A 64-residue minibinder against the cell fate regulator YmcA

The starting design was a four-helix minibinder set against the helices of YmcA, a protein of Bacilli that helps control sporulation, competence and biofilm development.

Starting design: SVMLAYLIKIFGEEAGKELYEALMATSPNPEERFIEIYAAYLYKKTGKEYSPEVVEEIIEEFVQ

Target: MEKFEPEVTAALNELTNALAENEIVKDYRKIALKVANNSRLQELEEKIKAAQQEAVQFAHYGKPEAEKAALAAANEYTREYENHPLVLAYREKLTLANDLLHFITENISQEVNQTVENLADQAKED

Co-folded model of the target and the binder:
Amino acid sequence: MEKFEPEVTAALNELTNALAENEIVKDYRKIALKVANNSRLQELEEKIKAAQQEAVQFAHYGKPEAEKAALAAANEYTREYENHPLVLAYREKLTLANDLLHFITENISQEVNQTVENLADQAKED
Amino acid sequence: SVMLAYLIKIFGEEAGKELYEALMATSPNPEERFIEIYAAYLYKKTGKEYSPEVVEEIIEEFVQ
């Protein structure tokens, strides 16, 4: 049973749904899923993690040349990951989503009800 | 934080965390603003004023 009255829960669901249906939010969620489900990016994440773990082990056992090589491999995989077209698109969509939330936050003291209502109306137009 | 939990609910754990960190780095008092937005929205829809502490509890229950 909810701790709060049903009208409170309904209002929160309404706002959350309006945000979820906003095109900027939908684009961010969509690209985030593409990044998460990309097999090469998953492989790169695993290779970076493994190389970093090897570097820690080599440092622990006093093998600085092997540590240096493992870190260089991790850096190369990281470079490929960060330059991947899906990751670049994800960063762009993250910026747009962040800008949307900043816009809402910036307008709260002047036109809070109007700002929230505009967000809800914008989501409905889709 | 309640804002972090909310963003994770909407965007998923990894994407929500990254967006949360971006907001924390680029906005003064983003968690206070988050609560204020929800308080204003709740007032518009219910006609009731909720203190920041109560709004936080409401969102905490919602994100569970």
């Amino acid at each position: 049973m909810e701790k709060f009255e049903p009208e409170v829960t309904a209002a929160l669901n309404e706002l959350t749904n309006a945000l979820a249906e906003n095109e900027i939010v939908k684009d961010y969620r969509k690209i985030a899923l593409k990044v998460a489900n990309n097999s090469r990016l998953q492989e790169l994440e695993e290779k970076i993690k493994a190389a970093q773990q090897e570097a820690v082990q080599f440092a622990h056992y006093g093998k600085p040349e092997a540590e240096k090589a493992a870190l260089a491999a991790a850096n190369e995989y990281t470079r490929e990951y960060e330059n991947h077209p899906l990751v670049l698109a994800y960063r762009e969509k993250l910026t747009l989503a962040n800008d949307l939330l900043h816009f809402i936050t910036e307008n709260i003291s002047q036109e809070v009800n109007q700002t929230v209502e505009n967000l809800a109306d914008q989501a409905k137009e889709d | 934080s309640v804002m972090l939990a909310y963003l994770i609910k909407i965007f998923g754990e990894e994407a929500g965390k990254e967006l949360y960190e971006a907001l924390m780095a680029t906005s003064p008092n983003p968690e206070e603003r988050f609560i204020e937005i929800y308080a204003a929205y709740l007032y518009k829809k219910t006609g009731k004023e909720y203190s920041p502490e109560v709004v936080e509890e409401i969102i905490e229950e919602f994100v569970q």

Binder helix 1 lay along the target from Thr16 to Arg29, while helix 2 met target Tyr28 and the stretch from Tyr90 to His102. Helix 3 reached both the target's N-terminal helix and its Ile104 to Val112 segment, and helix 4 covered target Phe4 to Thr16. All structures and binding effects described here were computed, and none was measured. Each variant carried one binder mutation and was compared with the running best, initially the starting design.

1. Glu61Lys reversed the charge of a helix 4 residue that rested on target Phe4. The variant was predicted to bind about as well as the start and was not kept. Lysine lay against the same ring, suggesting that this contact depended on the hydrocarbon part of the side chain more than on its charge.

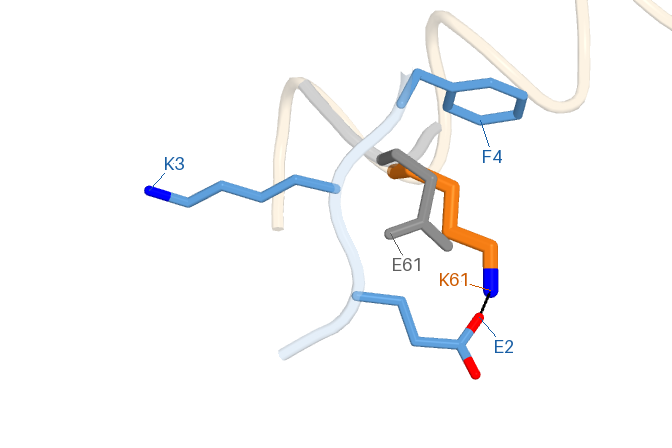
Glu61Lys is shown near target Glu2, Lys3 and Phe4, with the old side chain gray, the new one orange and target residues blue. The close-ups each come from a single predicted structure, whose polar contacts are dashed; some don't hold up in repeat predictions, and the text doesn't count them.

2. Ala22Ser added a hydroxyl to a helix 2 residue that only grazed target Asn98. Predicted binding was essentially unchanged, so alanine stayed. Serine made side-chain and backbone hydrogen bonds to Asn98, but these may only have repaid the cost of taking the polar groups out of water.

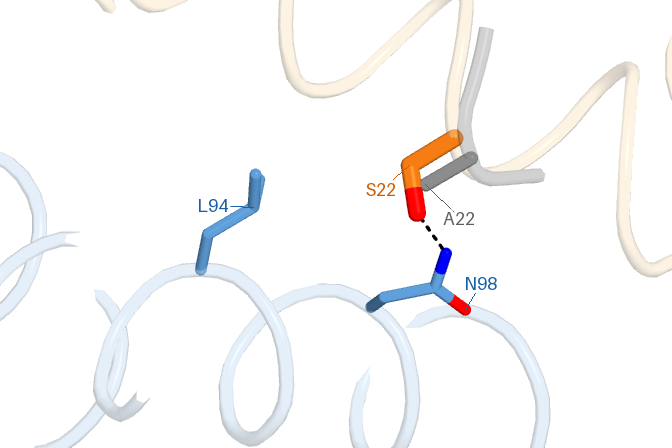
Ala22Ser is shown with target Leu94 and Asn98.

3. Ala40His put a ring on helix 3 where a methyl group had touched target Val112. This made no real difference to predicted binding and was set aside. Histidine contacted target Ile108 and Ser109 and hydrogen-bonded to the Ile108 backbone, apparently an even exchange for the old contact.

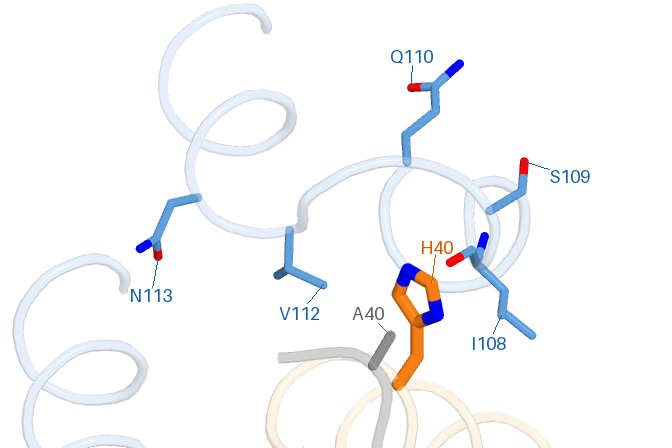
Ala40His appears beside target Ile108, Ser109 and Val112.

4. Phe62Ser removed the helix 4 ring that covered target Leu12, Asn13 and Thr16. The variant was predicted to bind worse and was dropped. The serine could not be placed reliably, so its contacts were unknown, although losing a large nonpolar surface was a plausible cause.

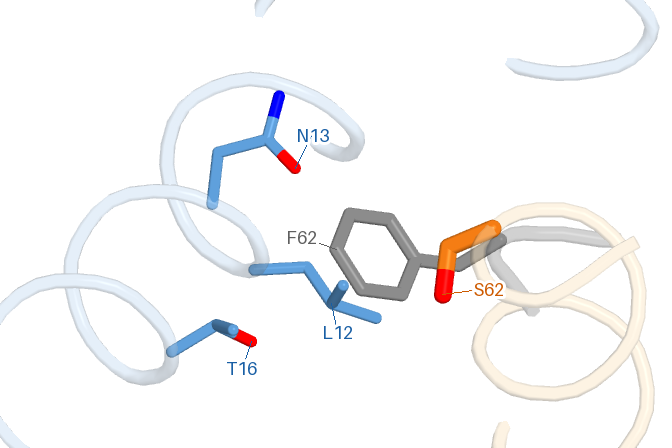
Phe62Ser is drawn with target Leu12, Asn13 and Thr16.

5. Leu23Thr placed a smaller, polar residue on helix 2, where leucine had leaned on target Leu101 and His102. Predicted to bind far better, this variant became the running best. Threonine hydrogen-bonded to target Asn98, and binder Thr26 gained a bond to the same residue. An asparagine amide both donates and accepts hydrogen bonds, so hydroxyls a helical turn apart probably suited it well.

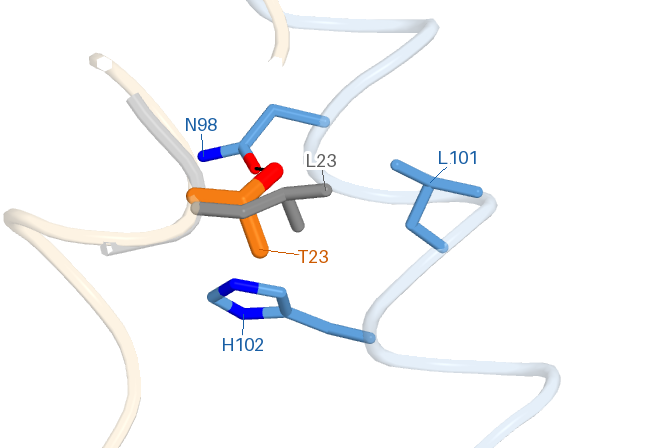
Leu23Thr is shown with target Asn98, Leu101 and His102.

6. Phe62Met exchanged the ring over target Leu12, Asn13 and Thr16 for a flexible nonpolar chain. The prediction was level with the running best, which retained phenylalanine. Methionine still reached Leu12 and Asn13, while target Thr16 lost its contact with binder Ile10 and gained a hydrogen bond from binder Tyr38. Nonpolar bulk seemed to matter more here than aromaticity.

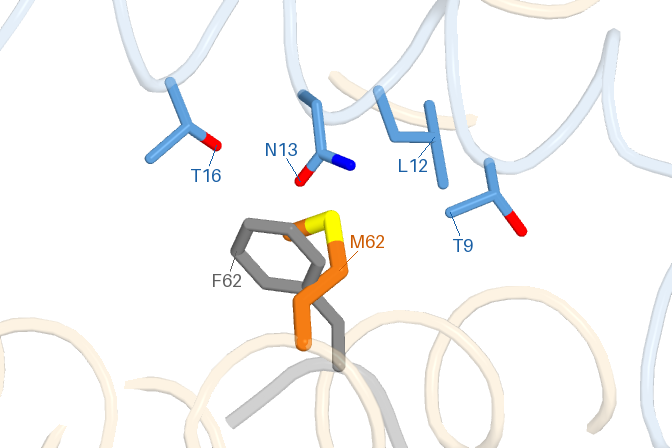
Phe62Met appears with target Thr9, Leu12, Asn13 and Thr16.

7. Ala15Met lengthened a helix 2 residue that sat against target Tyr28 and made a backbone hydrogen bond to it. The variant was predicted to bind far worse and was discarded. Methionine touched target Tyr28 and Arg29, but the hydrogen bond disappeared, as did the packing of binder Phe11 on target Arg29 and binder Glu18 on target Tyr90. Despite some new contacts elsewhere, the longer chain probably disrupted a close fit.

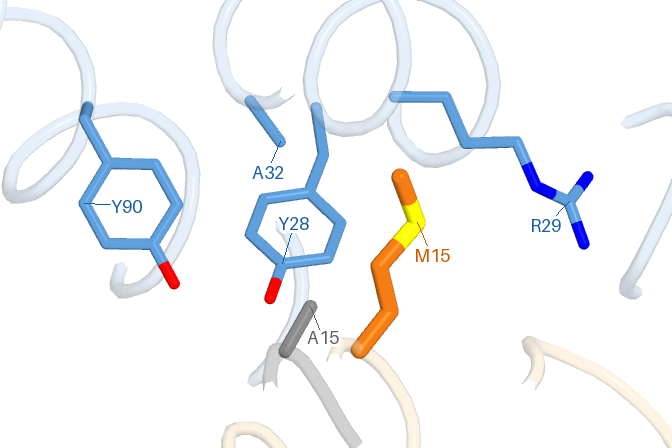
Ala15Met is drawn among target Tyr28, Arg29, Ala32 and Tyr90.

8. Phe11Asn substituted a small amide for the helix 1 ring lying against target Val25, Tyr28 and Arg29. Predicted binding was worse, and phenylalanine stayed. Asparagine reached Tyr28 and Arg29 but not Val25, and binder Ile10 lost its backbone hydrogen bond to Arg29. The patch likely needed a broader nonpolar surface.

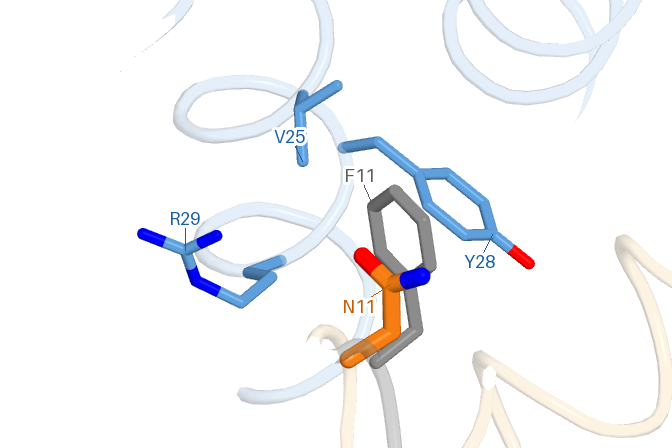
Phe11Asn is shown with target Val25, Tyr28 and Arg29.

9. Leu42Val shortened a helix 3 side chain in contact with target Val8 and Leu12. The resulting design was predicted to bind worse and went no further. Valine kept both partners, and binder Tyr38 gained a hydrogen bond to target Thr16, so the contacts did not explain the decline. Valine's lower preference for helices may have contributed.

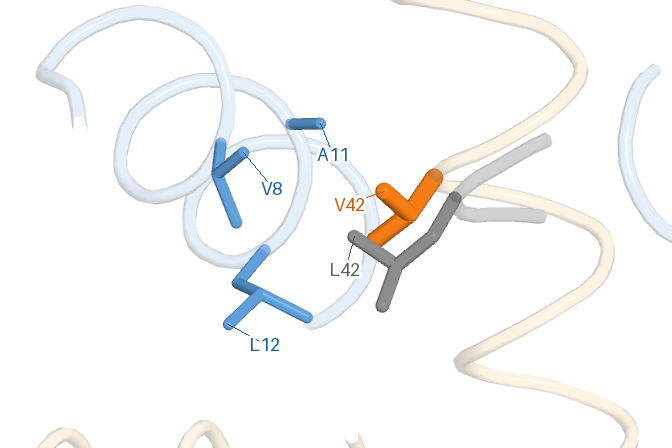
Leu42Val appears beside target Val8, Ala11 and Leu12.

10. Phe62Asp introduced a short acid where the ring had spanned target Leu12, Asn13 and Thr16. It was predicted to bind far worse than the running best and was rejected. Aspartate retained only Leu12, and the losses elsewhere included the hydrogen bond from binder Thr26 to target Asn98. Holding a charge against leucine probably added to the cost of removing the ring.

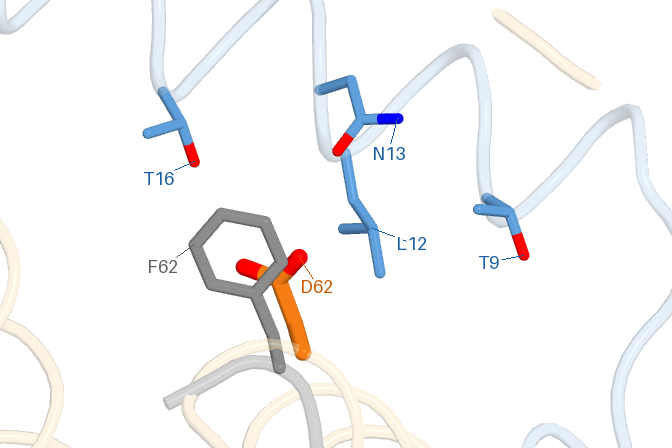
Phe62Asp is drawn with target Thr9, Leu12, Asn13 and Thr16.

11. Thr26His replaced the helix 2 residue that hydrogen-bonded to target Asn98 and His102. Binding was predicted to be far worse, so threonine remained. Histidine made neither bond and only brushed Asn98. Its bulkier ring presumably could not put a polar atom where the hydroxyl had been.

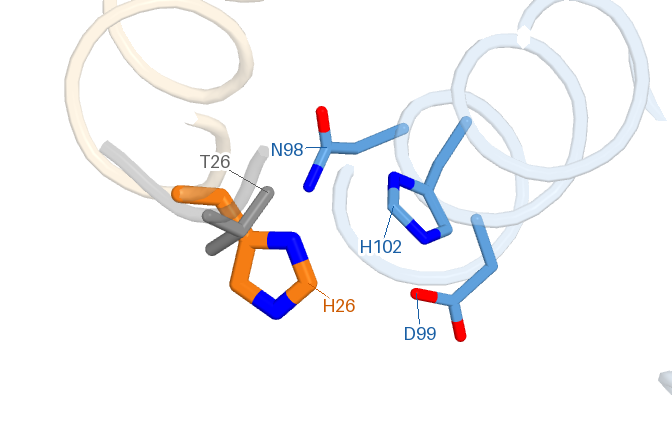
Thr26His is shown with target Asn98, Asp99 and His102.

12. Glu18Leu made a helix 2 position nonpolar, where glutamate had rested on target Tyr90 and hydrogen-bonded to it. The variant was predicted to bind far worse and was not carried forward. The modelled placement of leucine was too uncertain to interpret, but its side chain's inability to accept a hydrogen bond offered a possible reason.

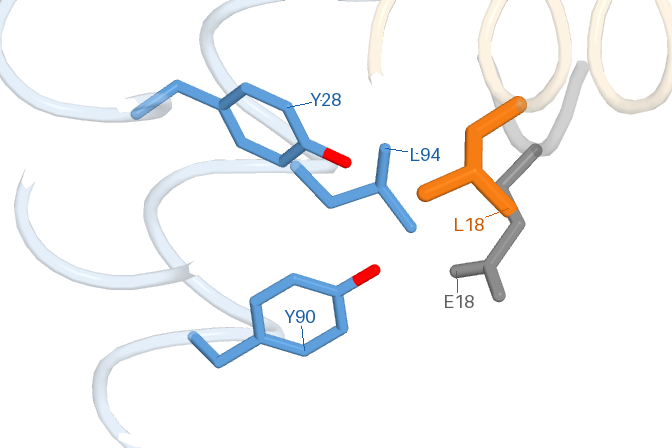
Glu18Leu appears with target Tyr28, Tyr90 and Leu94.

13. Ile37Phe enlarged a helix 3 residue that touched target Thr105 and Ile108. This design was predicted to bind better, and Phe37 joined Thr23 in the running best. The ring contacted target Leu15, Ile104 and Thr105. Elsewhere, binder Tyr6 met target Leu19, binder Leu7 met target Leu101, and binder Tyr41 hydrogen-bonded to the backbone of target Ala11. The ring probably filled the space between target helices more fully.

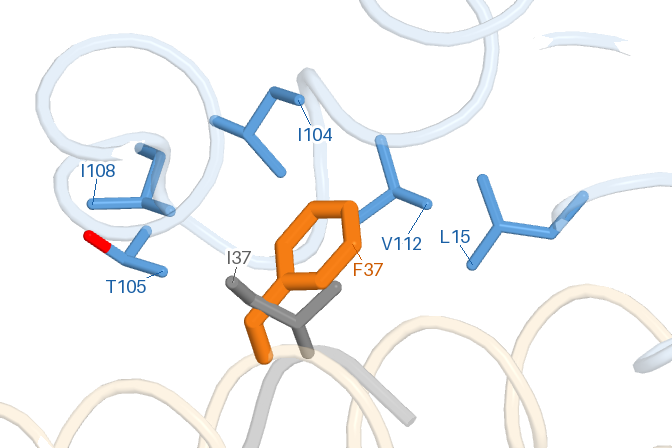
Ile37Phe is drawn among target Leu15, Ile104, Thr105, Ile108 and Val112.

14. Ala22Gln extended a side chain that had scarcely reached target Leu94 and Asn98. Predicted binding stayed about the same, and the running best stood. Glutamine settled against both residues, and binder Glu18 also reached Leu94. As with serine, extra contact at this position seemed to offer little net benefit.

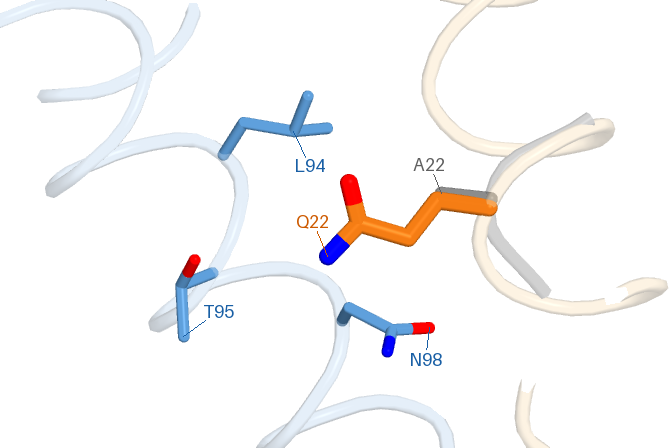
Ala22Gln is shown with target Leu94, Thr95 and Asn98.

15. Glu61Asn removed an acid that by then touched target Met1 and Phe4, hydrogen-bonded to the Met1 backbone and lay near the like charge of target Glu2. The variant was predicted to bind about equally well and was not adopted. Asparagine merely skimmed target Lys3. Relief of repulsion may have offset the lost contacts, or this edge of the interface may have contributed little, as the lysine variant also suggested.

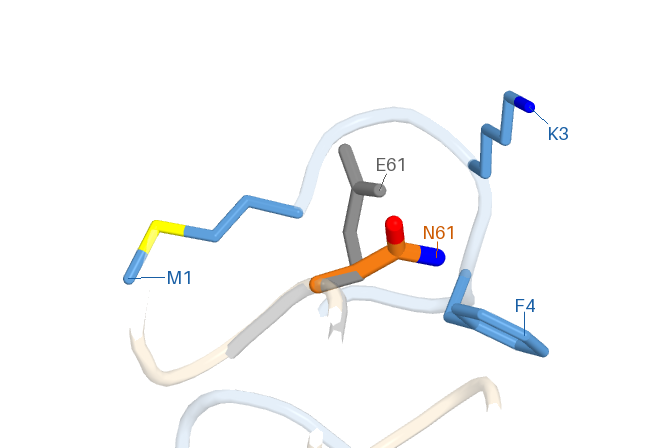
Glu61Asn appears beside target Met1, Lys3 and Phe4.

16. Glu18Asp took one methylene out of the acid that lay against target Tyr90 and hydrogen-bonded to it. The variant was predicted to bind better and took over as the running best. Aspartate kept both interactions, while binder Lys44 gained contact with target Asn113 and binder Glu61 lost its bond to target Met1. The local contacts did not explain the gain, though a shorter chain may have made the same bond with less loss of flexibility.

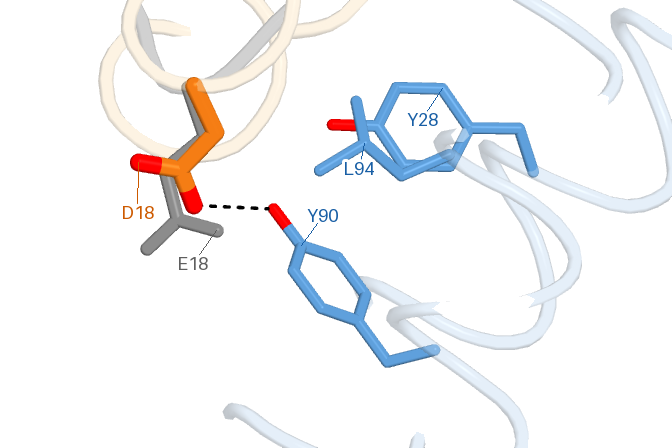
Glu18Asp is drawn with target Tyr28, Tyr90 and Leu94.

17. Thr46Ile put a larger, nonpolar side chain at the end of helix 3, where threonine touched target Glu7. No clear change in binding was predicted, so threonine was retained. Isoleucine added contact with target Val8. Binder Phe37 traded target Val112 for Thr105 and Ile108, and binder Tyr41 lost target Val112 and Val116, so gains and losses may have cancelled.

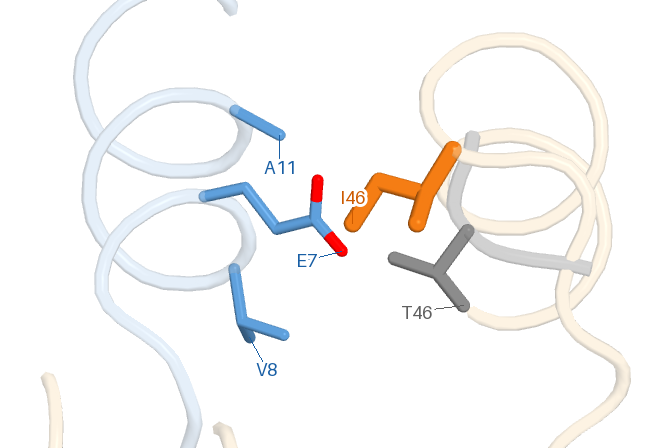
Thr46Ile is shown with target Glu7, Val8 and Ala11.

18. Tyr6Ser trimmed a helix 1 residue that hydrogen-bonded to target Thr16 and rested on target Leu19. The variant was predicted to bind much like the running best, which stayed in place. Serine had no lasting target contact, and the losses elsewhere included the bond from binder Thr26 to target His102. The contacts did not account for this tolerance, which suggested that these interactions contributed little.

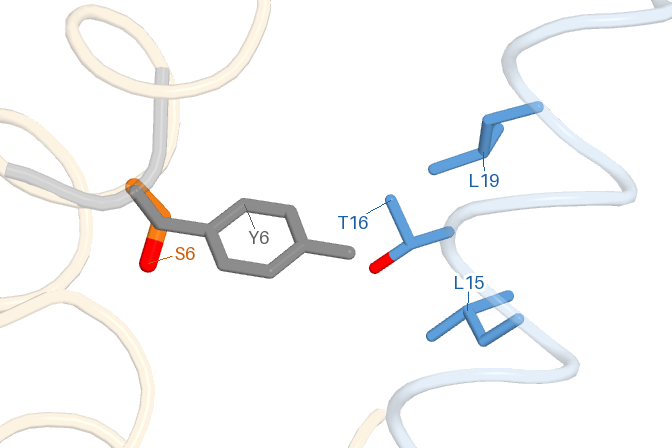
Tyr6Ser appears with target Leu15, Thr16 and Leu19.

The best design overall was Glu18Asp/Leu23Thr/Ile37Phe. It was predicted to bind far better than the start, and its interface was modelled with confidence.

Final design: SVMLAYLIKIFGEEAGKDLYEATMATSPNPEERFIEFYAAYLYKKTGKEYSPEVVEEIIEEFVQ

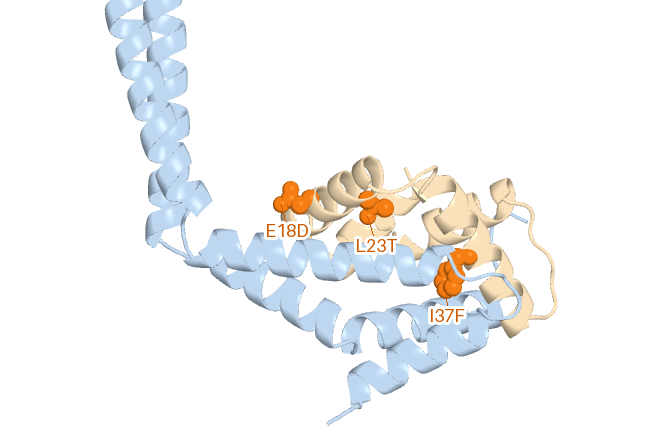
The whole final complex is shown with the target pale blue, the binder pale orange and the side chains changed by Glu18Asp/Leu23Thr/Ile37Phe as orange spheres.

Against this target, the predictions favored compact side chains at the key positions of binder helix 2: threonines at 23 and 26 to hydrogen-bond with target Asn98, an acid at 18, preferably aspartate, for target Tyr90, and alanine at 15 against target Tyr28. Elsewhere they favored nonpolar bulk. That meant phenylalanine at binder position 11 over target Val25, Tyr28 and Arg29, and phenylalanine at 37, which in the final model met target Ile104, Val112 and Thr115. Target Leu12 was best served by leucine at binder position 42 and phenylalanine or methionine at 62.

The changes to avoid, on these predictions, were added bulk at binder positions 15 or 26, leucine at 18 or 23, valine at 42, and small polar or charged residues at 11 or 62. The substitutions tried at binder positions 6, 22, 40, 46 and 61 left predicted binding about the same, even when they added contacts.